The target is a glycosyl transferase family 28 C-terminal domain-containing protein from Pseudoalteromonas.

Target sequence: MIFVTVGTQLSFDRLVKQAENWALENNYTDIVFQVGSKGYKPLTGRSFEFISGKEADDYFNEASVVIGHAGMGTILSCLSEGKPLVVMPRLYTLNEHRNDHQLATYTKLKYLDGLFPADDELTLNNAINDALKSNSKSHAFNSRAPVEITDYIKSRIYSF

Starting minibinder: NKEELLELVEDLFPEFVDDMEDVLFGGGYGDENDPESREFFSRLVDAMYEYAVKKLFEEGEDADEDDVIQRFIQLDDLMKEIFKEHFQ

Modelled complex:
Amino acid sequence: MIFVTVGTQLSFDRLVKQAENWALENNYTDIVFQVGSKGYKPLTGRSFEFISGKEADDYFNEASVVIGHAGMGTILSCLSEGKPLVVMPRLYTLNEHRNDHQLATYTKLKYLDGLFPADDELTLNNAINDALKSNSKSHAFNSRAPVEITDYIKSRIYSF
Amino acid sequence: NKEELLELVEDLFPEFVDDMEDVLFGGGYGDENDPESREFFSRLVDAMYEYAVKKLFEEGEDADEDDVIQRFIQLDDLMKEIFKEHFQ
């Protein structure tokens, strides 16, 4: 299945509409969309405005390809799980975000193994097709923080 | 080189902070108008940035982009654990 996520409550209709267009053009029906608050509701597949963090984890695990925004949470989850991510950044110039932090993250990470960059709607279609054909896995990453990191961070936030 | 890896941290950290803020306040853990929640968030952000930068200087010349990504993955996981512990 394909999981399309905008990560937060904030909608990202440009991504959702184009992913739906790809699904319709390719007769792909096993697709789930998390569209955000008042987001565009696709006519194909299943869609939700909101899902819990647990539900999001379940969809990430089930998905063979994730299509998402360039949020660090989405990127890091896909890299940690070895999931191919088709990634499109929200743009300040299109009023999709309050800043350009996603664009900076996208620009820096877009050629990393397991990421399939989409600059616009046309490149999104190509990225989806490439991700579905890939058998690439992200580098093996360990999500569990070592005691060293845990001790350092907790000592700094709970100082005496 | 370490300058390039530091640039990578600097380019990724702002979106990491945006995501952390969204999880903390959008996920129902903290109240964005509560000064104690804001102070907690600020200290966590500072600690995570300091660790990410400190780790770069401790790593040998063999360190690469994957090492930086690994640190962010671990920090993201730790963030979720800390929010659960602190706010129950």
């Amino acid at each position: 299945m394909i999981f399309v996520t905008v990560g937060t409550q904030l909608s990202f209709d440009r991504l959702v509409k184009q992913a739906e267009n790809w699904a319709l053009e390719n007769n792909y029906t096993d697709i789930v969309f998390q569209v955000g608050s008042k987001g565009y509701k696709p006519l194909t597949g299943r869609s939700f405005e909101f899902i819990s963090g647990k539900e999001a984890d379940d969809y990430f695990n089930e998905a063979s390809v994730v299509i998402g925004h360039a949020g660090m949470g989405t990127i890091l989850s896909c890299l940690s799980e070895g999931k191919p991510l088709v990634v499109m950044p929200r743009l300040y110039t299109l009023n999709e975000h309050r800043n350009d932090h996603q664009l900076a993250t996208y620009t820096k990470l877009k050629y990393l193994d397991g990421l399939f960059p989409a600059d616009d709607e046309l490149t999104l279609n190509n990225a989806i097709n490439d991700a579905l054909k890939s058998n690439s896995k992200s580098h093996a990453f360990n999500s569990r923080a070592p005691v060293e990191i845990t001790d350092y961070i907790k000592s700094r936030i709970y100082s005496f | 080189n370490k300058e390039e890896l530091l640039e990578l941290v600097e380019d990724l950290f702002p979106e990491f902070v945006d995501d952390m803020e969204d999880v903390l306040f959008g996920g129902g853990y903290g109240d964005e108008n509560d000064p104690e929640s804001r102070e907690f968030f600020s200290r966590l952000v500072d600690a995570m940035y300091e660790y990410a930068v400190k780790k770069l200087f401790e790593e040998g010349e063999d360190a690469d982009e994957d090492d930086v990504i690994q640190r962010f993955i671990q920090l993201d996981d730790l963030m979720k654990e800390i929010f659960k512990e602190h706010f129950q």

Every structure and outcome here reflects how a prediction model sees the interface, and none is a laboratory measurement.

The first variant makes D76->L in helix 3 of the starting design, our initial template, where the aspartate rests against the target's L76. Taken alone, this variant may well bind less tightly than the template, according to the prediction. The leucine keeps that contact, so local packing offers no explanation; farther away, binder H86 loses its hydrogen bond to target Y158.

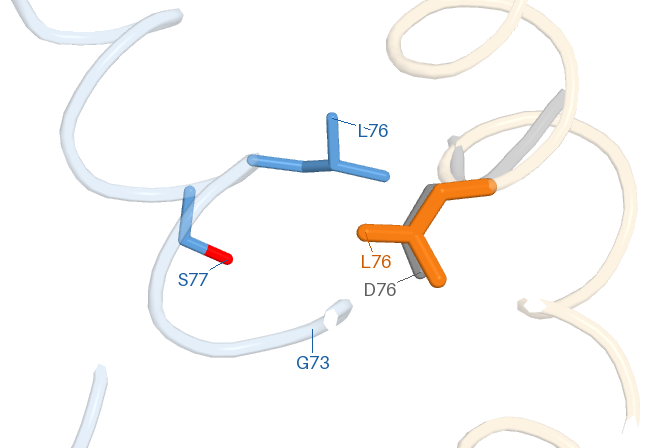
D76->L near target G73, L76 and S77, with the old side chain gray, the new one orange and target residues blue. Here and below, any dashes link polar atoms that lie close in one sampled model; only those that persist from model to model count as bonds in the text.

Next come D19->I and I69->Y. Binder D19 in helix 1 grazes target G73, while I69 in helix 3 nestles among target L109, L112 and F141. Predicted affinity is far lower than the template's. No reliable pose emerges; tyrosine may be too bulky for that hydrophobic site, but either substitution could be responsible.

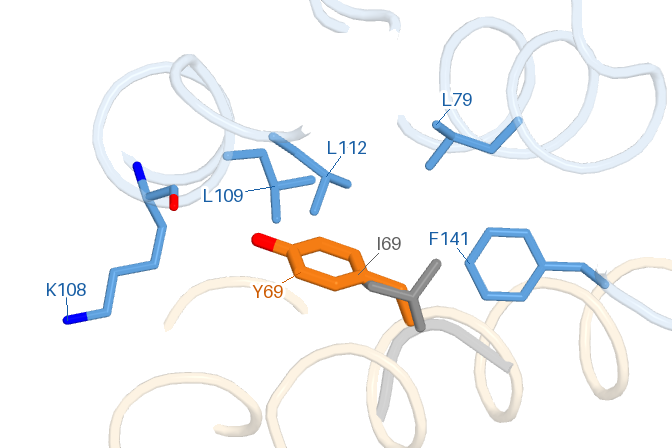
I69->Y, overlaid on the template's pose, among target L109, L112 and F141.

A47->Y replaces a helix 2 alanine lying against target R156, and F72->V replaces a helix 3 ring contacting target M72 and L76. The pair yields a binder predicted to grip far less firmly. The tyrosine adds target I157, but the valine no longer reaches M72. Lost hydrophobic cover and crowding in helix 2 are both plausible causes.

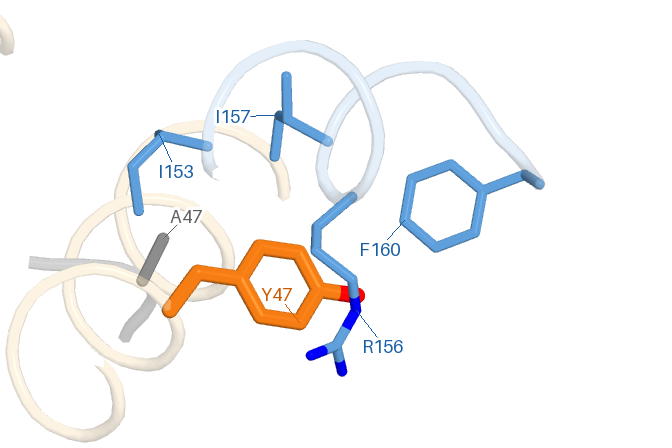
A47->Y beside target I153, R156, I157 and F160.

L8->I alters a helix 1 leucine that leans on target K108. On its own, it is expected to loosen binding. Isoleucine only brushes the lysine, perhaps because branching nearer the backbone fits its aliphatic stem less well.

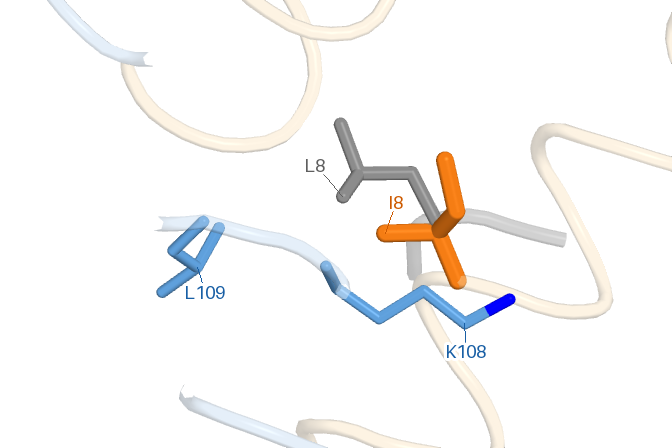
L8->I beside target K108 and L109.

D18->F comes with Q74->M. The helix 1 aspartate pairs with target R98 and hydrogen-bonds to N99 and H101; the helix 3 glutamine lies along target A145, P146 and I149. Computed affinity is lower. Phenylalanine cannot replace those polar bonds, a likely cost, though methionine also loses I149.

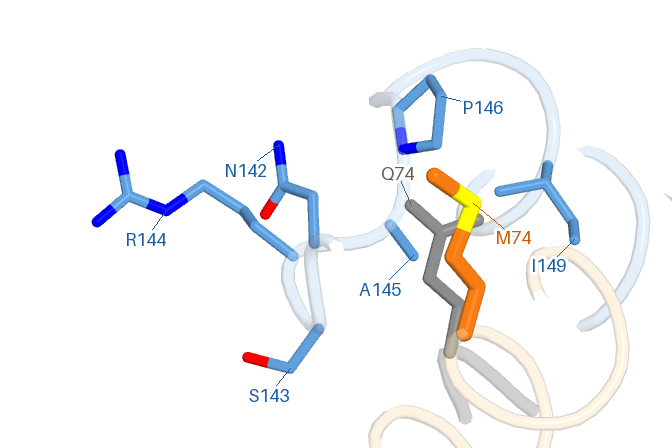
Q74->M near target R144, A145, P146 and I149.

P14->Q and D66->S change residues touching target H101 and F141, respectively. They yield a binder with a weaker modelled grip. Glutamine still meets the histidine, but serine scarcely reaches the phenylalanine, which may account for part of the loss.

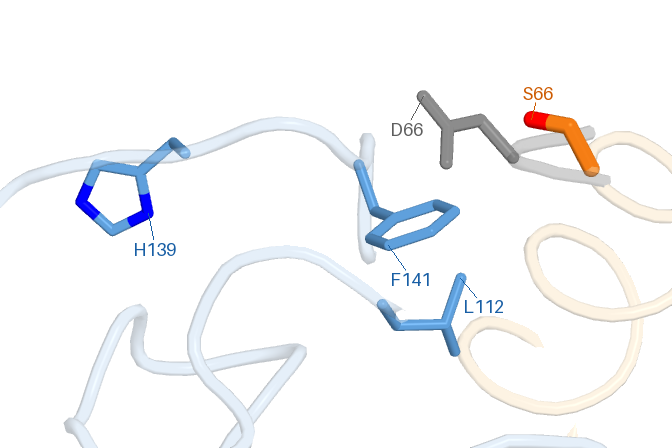
D66->S near target L112, H139 and F141.

D19->S changes only the aspartate that skims target G73. By itself, it is predicted to tighten binding, and this variant becomes the template. Serine hydrogen-bonds to the G73 backbone; a small, neutral hydroxyl probably sits there more comfortably than a carboxylate, which is costly to strip of water.

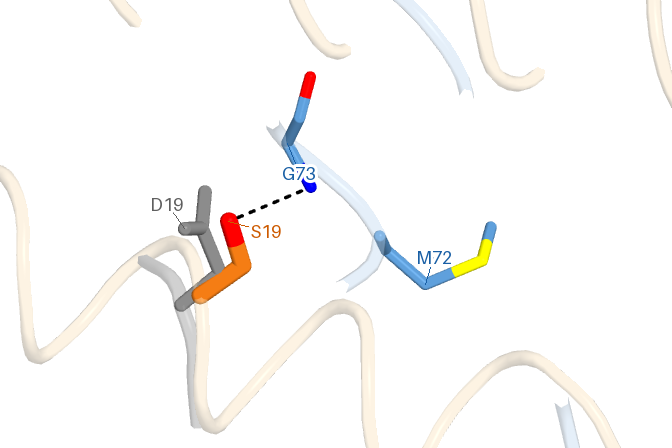
D19->S beside target M72 and G73.

D18->N neutralizes the neighboring aspartate, which hydrogen-bonds to target N99 and H101. Predicted affinity falls below that of the new template. Asparagine holds no stable contact despite its similar size, suggesting that this polar patch needs the carboxylate itself.

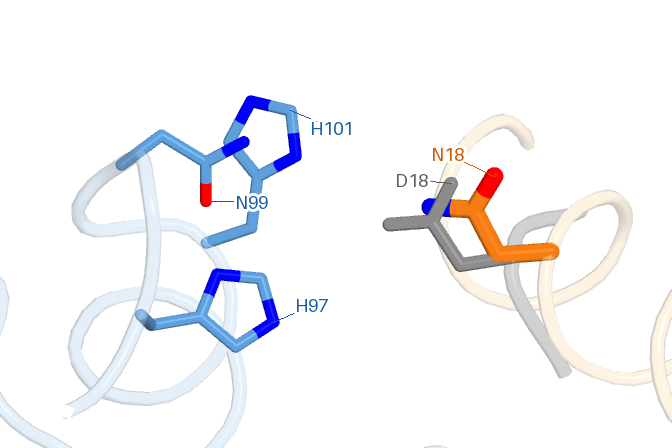
D18->N near target H97, N99 and H101.

Q70->K replaces a helix 3 glutamine that touches target F141 and N142 and bonds to the latter's backbone. The resulting binder is expected to grip about as firmly, and the template stays. Lysine retains only F141, so the hydrogen bond appears dispensable.

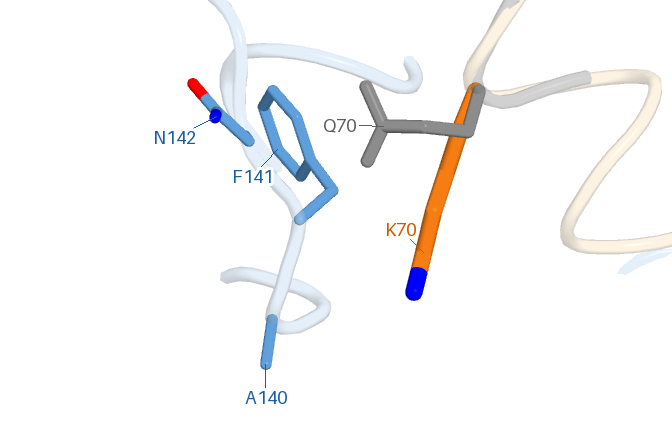
Q70->K beside target A140, F141 and N142.

E50->F replaces the helix 2 glutamate that forms a salt bridge with target R156. Taken alone, it may well weaken binding, the model suggests. The ring hardly engages target Y152 or R156, apparently giving up a charge pair for little packing.

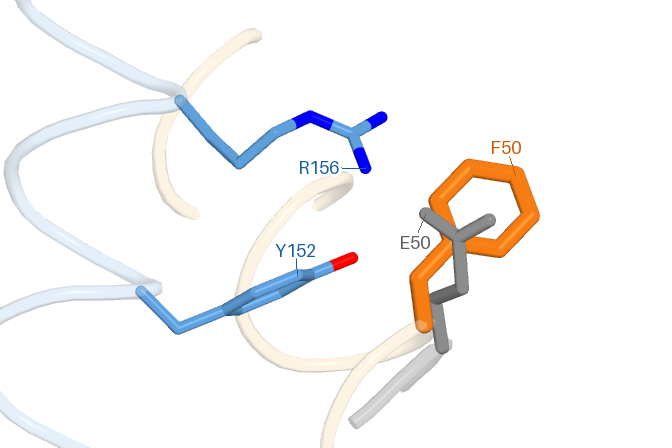
E50->F beside target Y152 and R156.

E50->Q alters the same glutamate, this time with R43->Q, whose arginine lies against target I157 and bonds to its backbone. Modelled affinity is lower than the template's. Both glutamines make only glancing contact, so helix 2 loses two polar links, and either loss could matter.

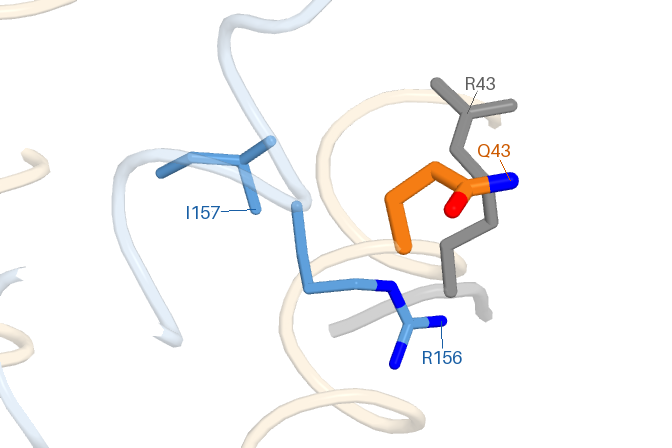
R43->Q near target R156 and I157.

Y49->F changes a residue with no lasting target contact, while H86->I replaces a histidine that both touches and hydrogen-bonds to target Y158. Together they yield a binder predicted to hold less firmly. Isoleucine preserves the packing but cannot make the bond, a plausible cause, although Y49->F could affect the binder's own fold.

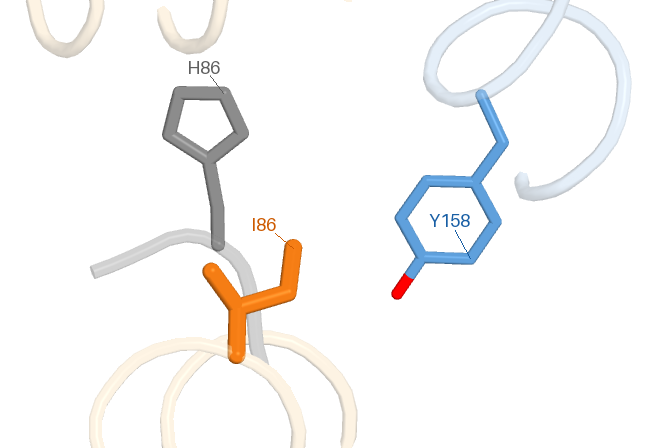
H86->I beside target Y158.

S19->D reverts the serine bonded to target G73, and L78->V shortens a helix 3 leucine touching target I149, T150 and I153. Taken as a whole, the variant is expected to bind less tightly. Valine keeps all three partners, and here aspartate also bonds to G73, so that bond alone cannot explain serine's earlier advantage. Helix 1 loses other contacts, perhaps unsettled by the restored charge.

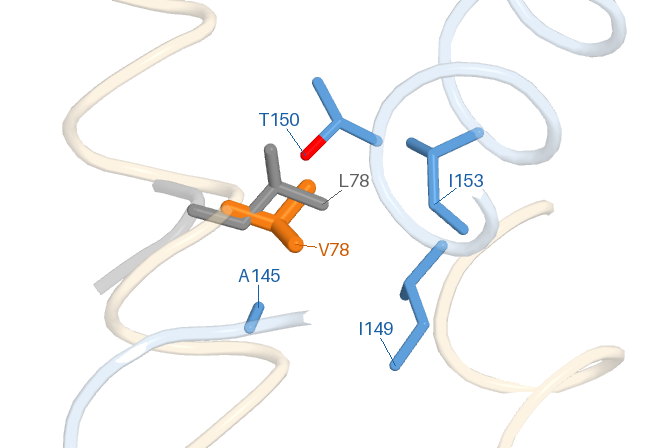
L78->V among target I149, T150 and I153.

L78->Y puts a ring in place of that same leucine. Predicted affinity is similar, and the template is unchanged. Tyrosine keeps target T150 and I153 and trades I149 for K154, suggesting room for different shapes here.

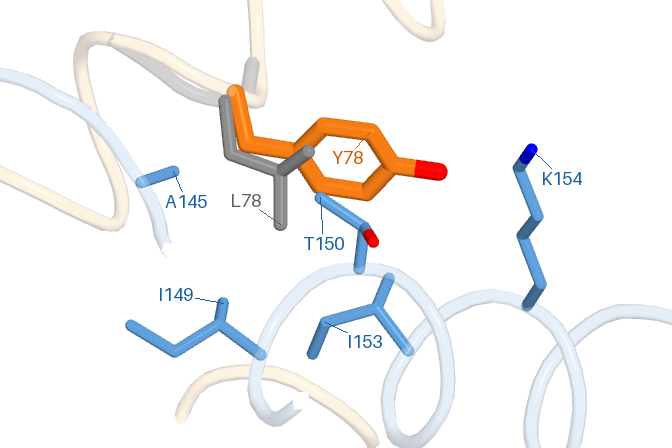
L78->Y among target I149, T150, I153 and K154.

Y51->W enlarges a helix 2 ring lying on target I149 and Y152, while I69->L reshapes the contact with target L109, L112 and F141. The pair yields about the same computed grip and is not carried forward. Tryptophan adds target E148, and leucine exchanges target L109 for L79. Both sites seem to tolerate conservative substitutions.

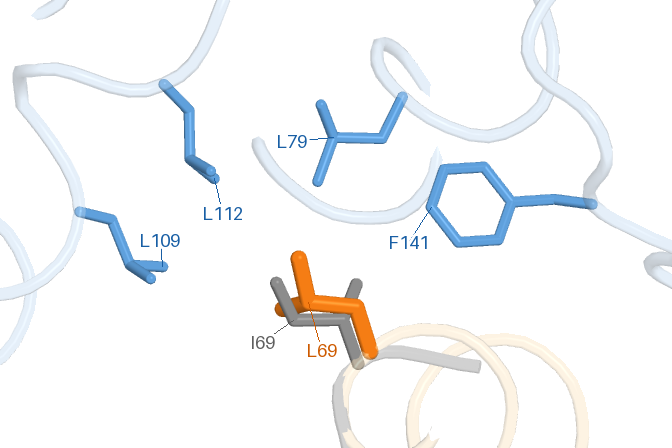
I69->L among target L79, L109, L112 and F141.

G26->N adds a side chain where helix 1 grazes target T8 and Q9, and H86->K replaces the histidine bonded to target Y158. Taken together, they are predicted to weaken binding. Asparagine gains nothing, and lysine barely reaches the tyrosine. Both replacements of binder H86 thus hint that histidine is useful, though neither isolates it.

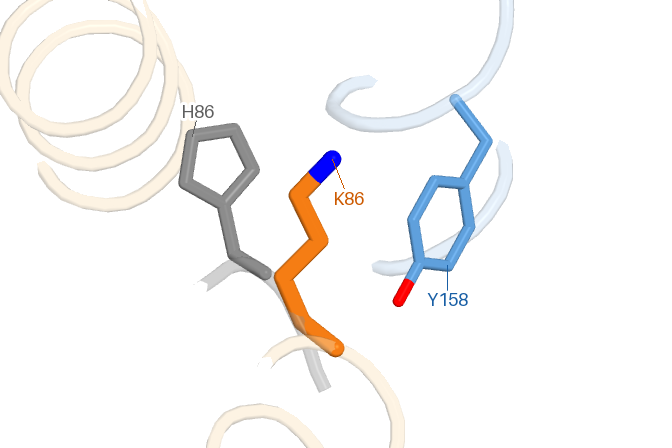
H86->K beside target Y158.

F72->D replaces the ring on target M72 and L76, alongside L78->I at the leucine facing target I149, T150 and I153. Modelled affinity is far lower. The pose shifts, aspartate only skims L76, and isoleucine retains just I149. Placing a charge against a hydrophobic patch is the likelier cause, since binder position 78 accepts even tyrosine.

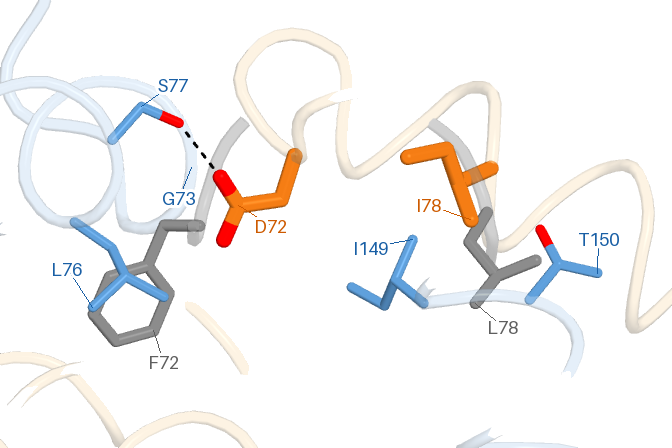
L78->I and F72->D near target L76, S77, I149 and T150, with the template overlaid on the variant's pose.

Q74->D and L78->A shorten two helix 3 residues, the first touching target A145, P146 and I149, the second target I149, T150 and I153. They yield a binder predicted to grip more firmly, and both are kept. Aspartate forms a salt bridge with target R144 while retaining P146 and I149. Alanine touches only T150, but binder A47 now reaches target I153 and binder I82 reaches target T150. The charge pair, closer seating of the helices, or both could explain the gain.

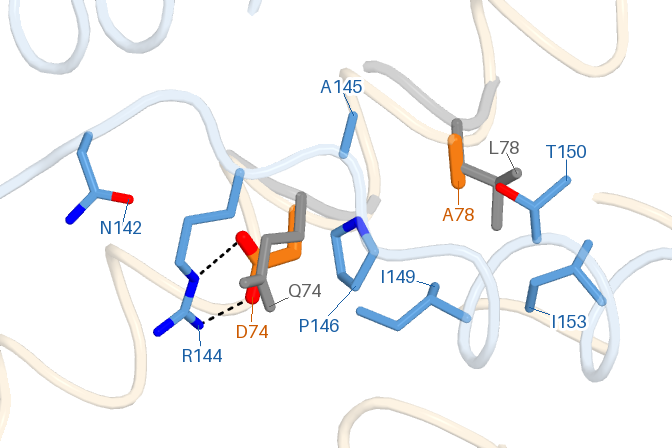
Q74->D and L78->A near target R144, P146, I149, T150 and I153.

The best design overall carries D19->S, Q74->D and L78->A. Its interface is modelled with confidence, and it is predicted to bind more tightly than the start.

Final sequence: NKEELLELVEDLFPEFVDSMEDVLFGGGYGDENDPESREFFSRLVDAMYEYAVKKLFEEGEDADEDDVIQRFIDLDDAMKEIFKEHFQ

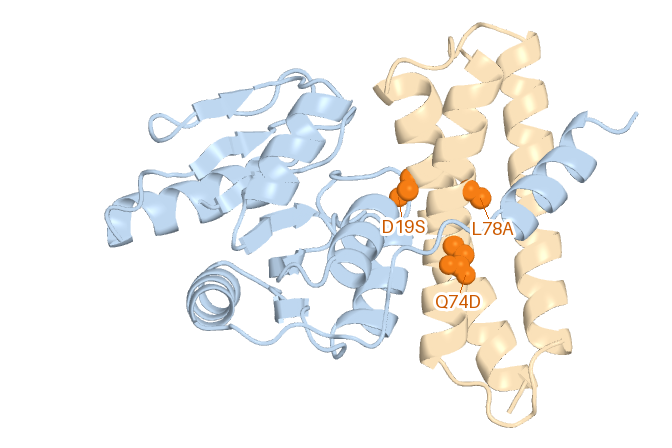
The final complex, with the target pale blue, the binder pale orange and side chains that differ from the start as orange spheres.

The predictions favor a binder with hydrophobic contacts supported by specific polar links. That means phenylalanine at binder position 72 over target M72 and L76, isoleucine or leucine at 69 against target L112 and F141, and leucine at 8 along target K108. In helix 1, single substitutions support aspartate at 18 near target H101 and a small, neutral serine at 19 by the target's G73 backbone; in helix 2, they support glutamate at 50 opposite target R156. With less certainty, paired substitutions favor arginine at 43, histidine at 86, and aspartate at 74 facing target R144 together with alanine at 78.

Binder positions 51, 70 and 78 allow some latitude. The predictions argue against neutralizing the acids at 18 and 50 or making 76 a leucine, and probably against shrinking or charging 72 and putting large rings at 47 or 69. No variant that trades a polar contact for a hydrophobic side chain improves predicted binding.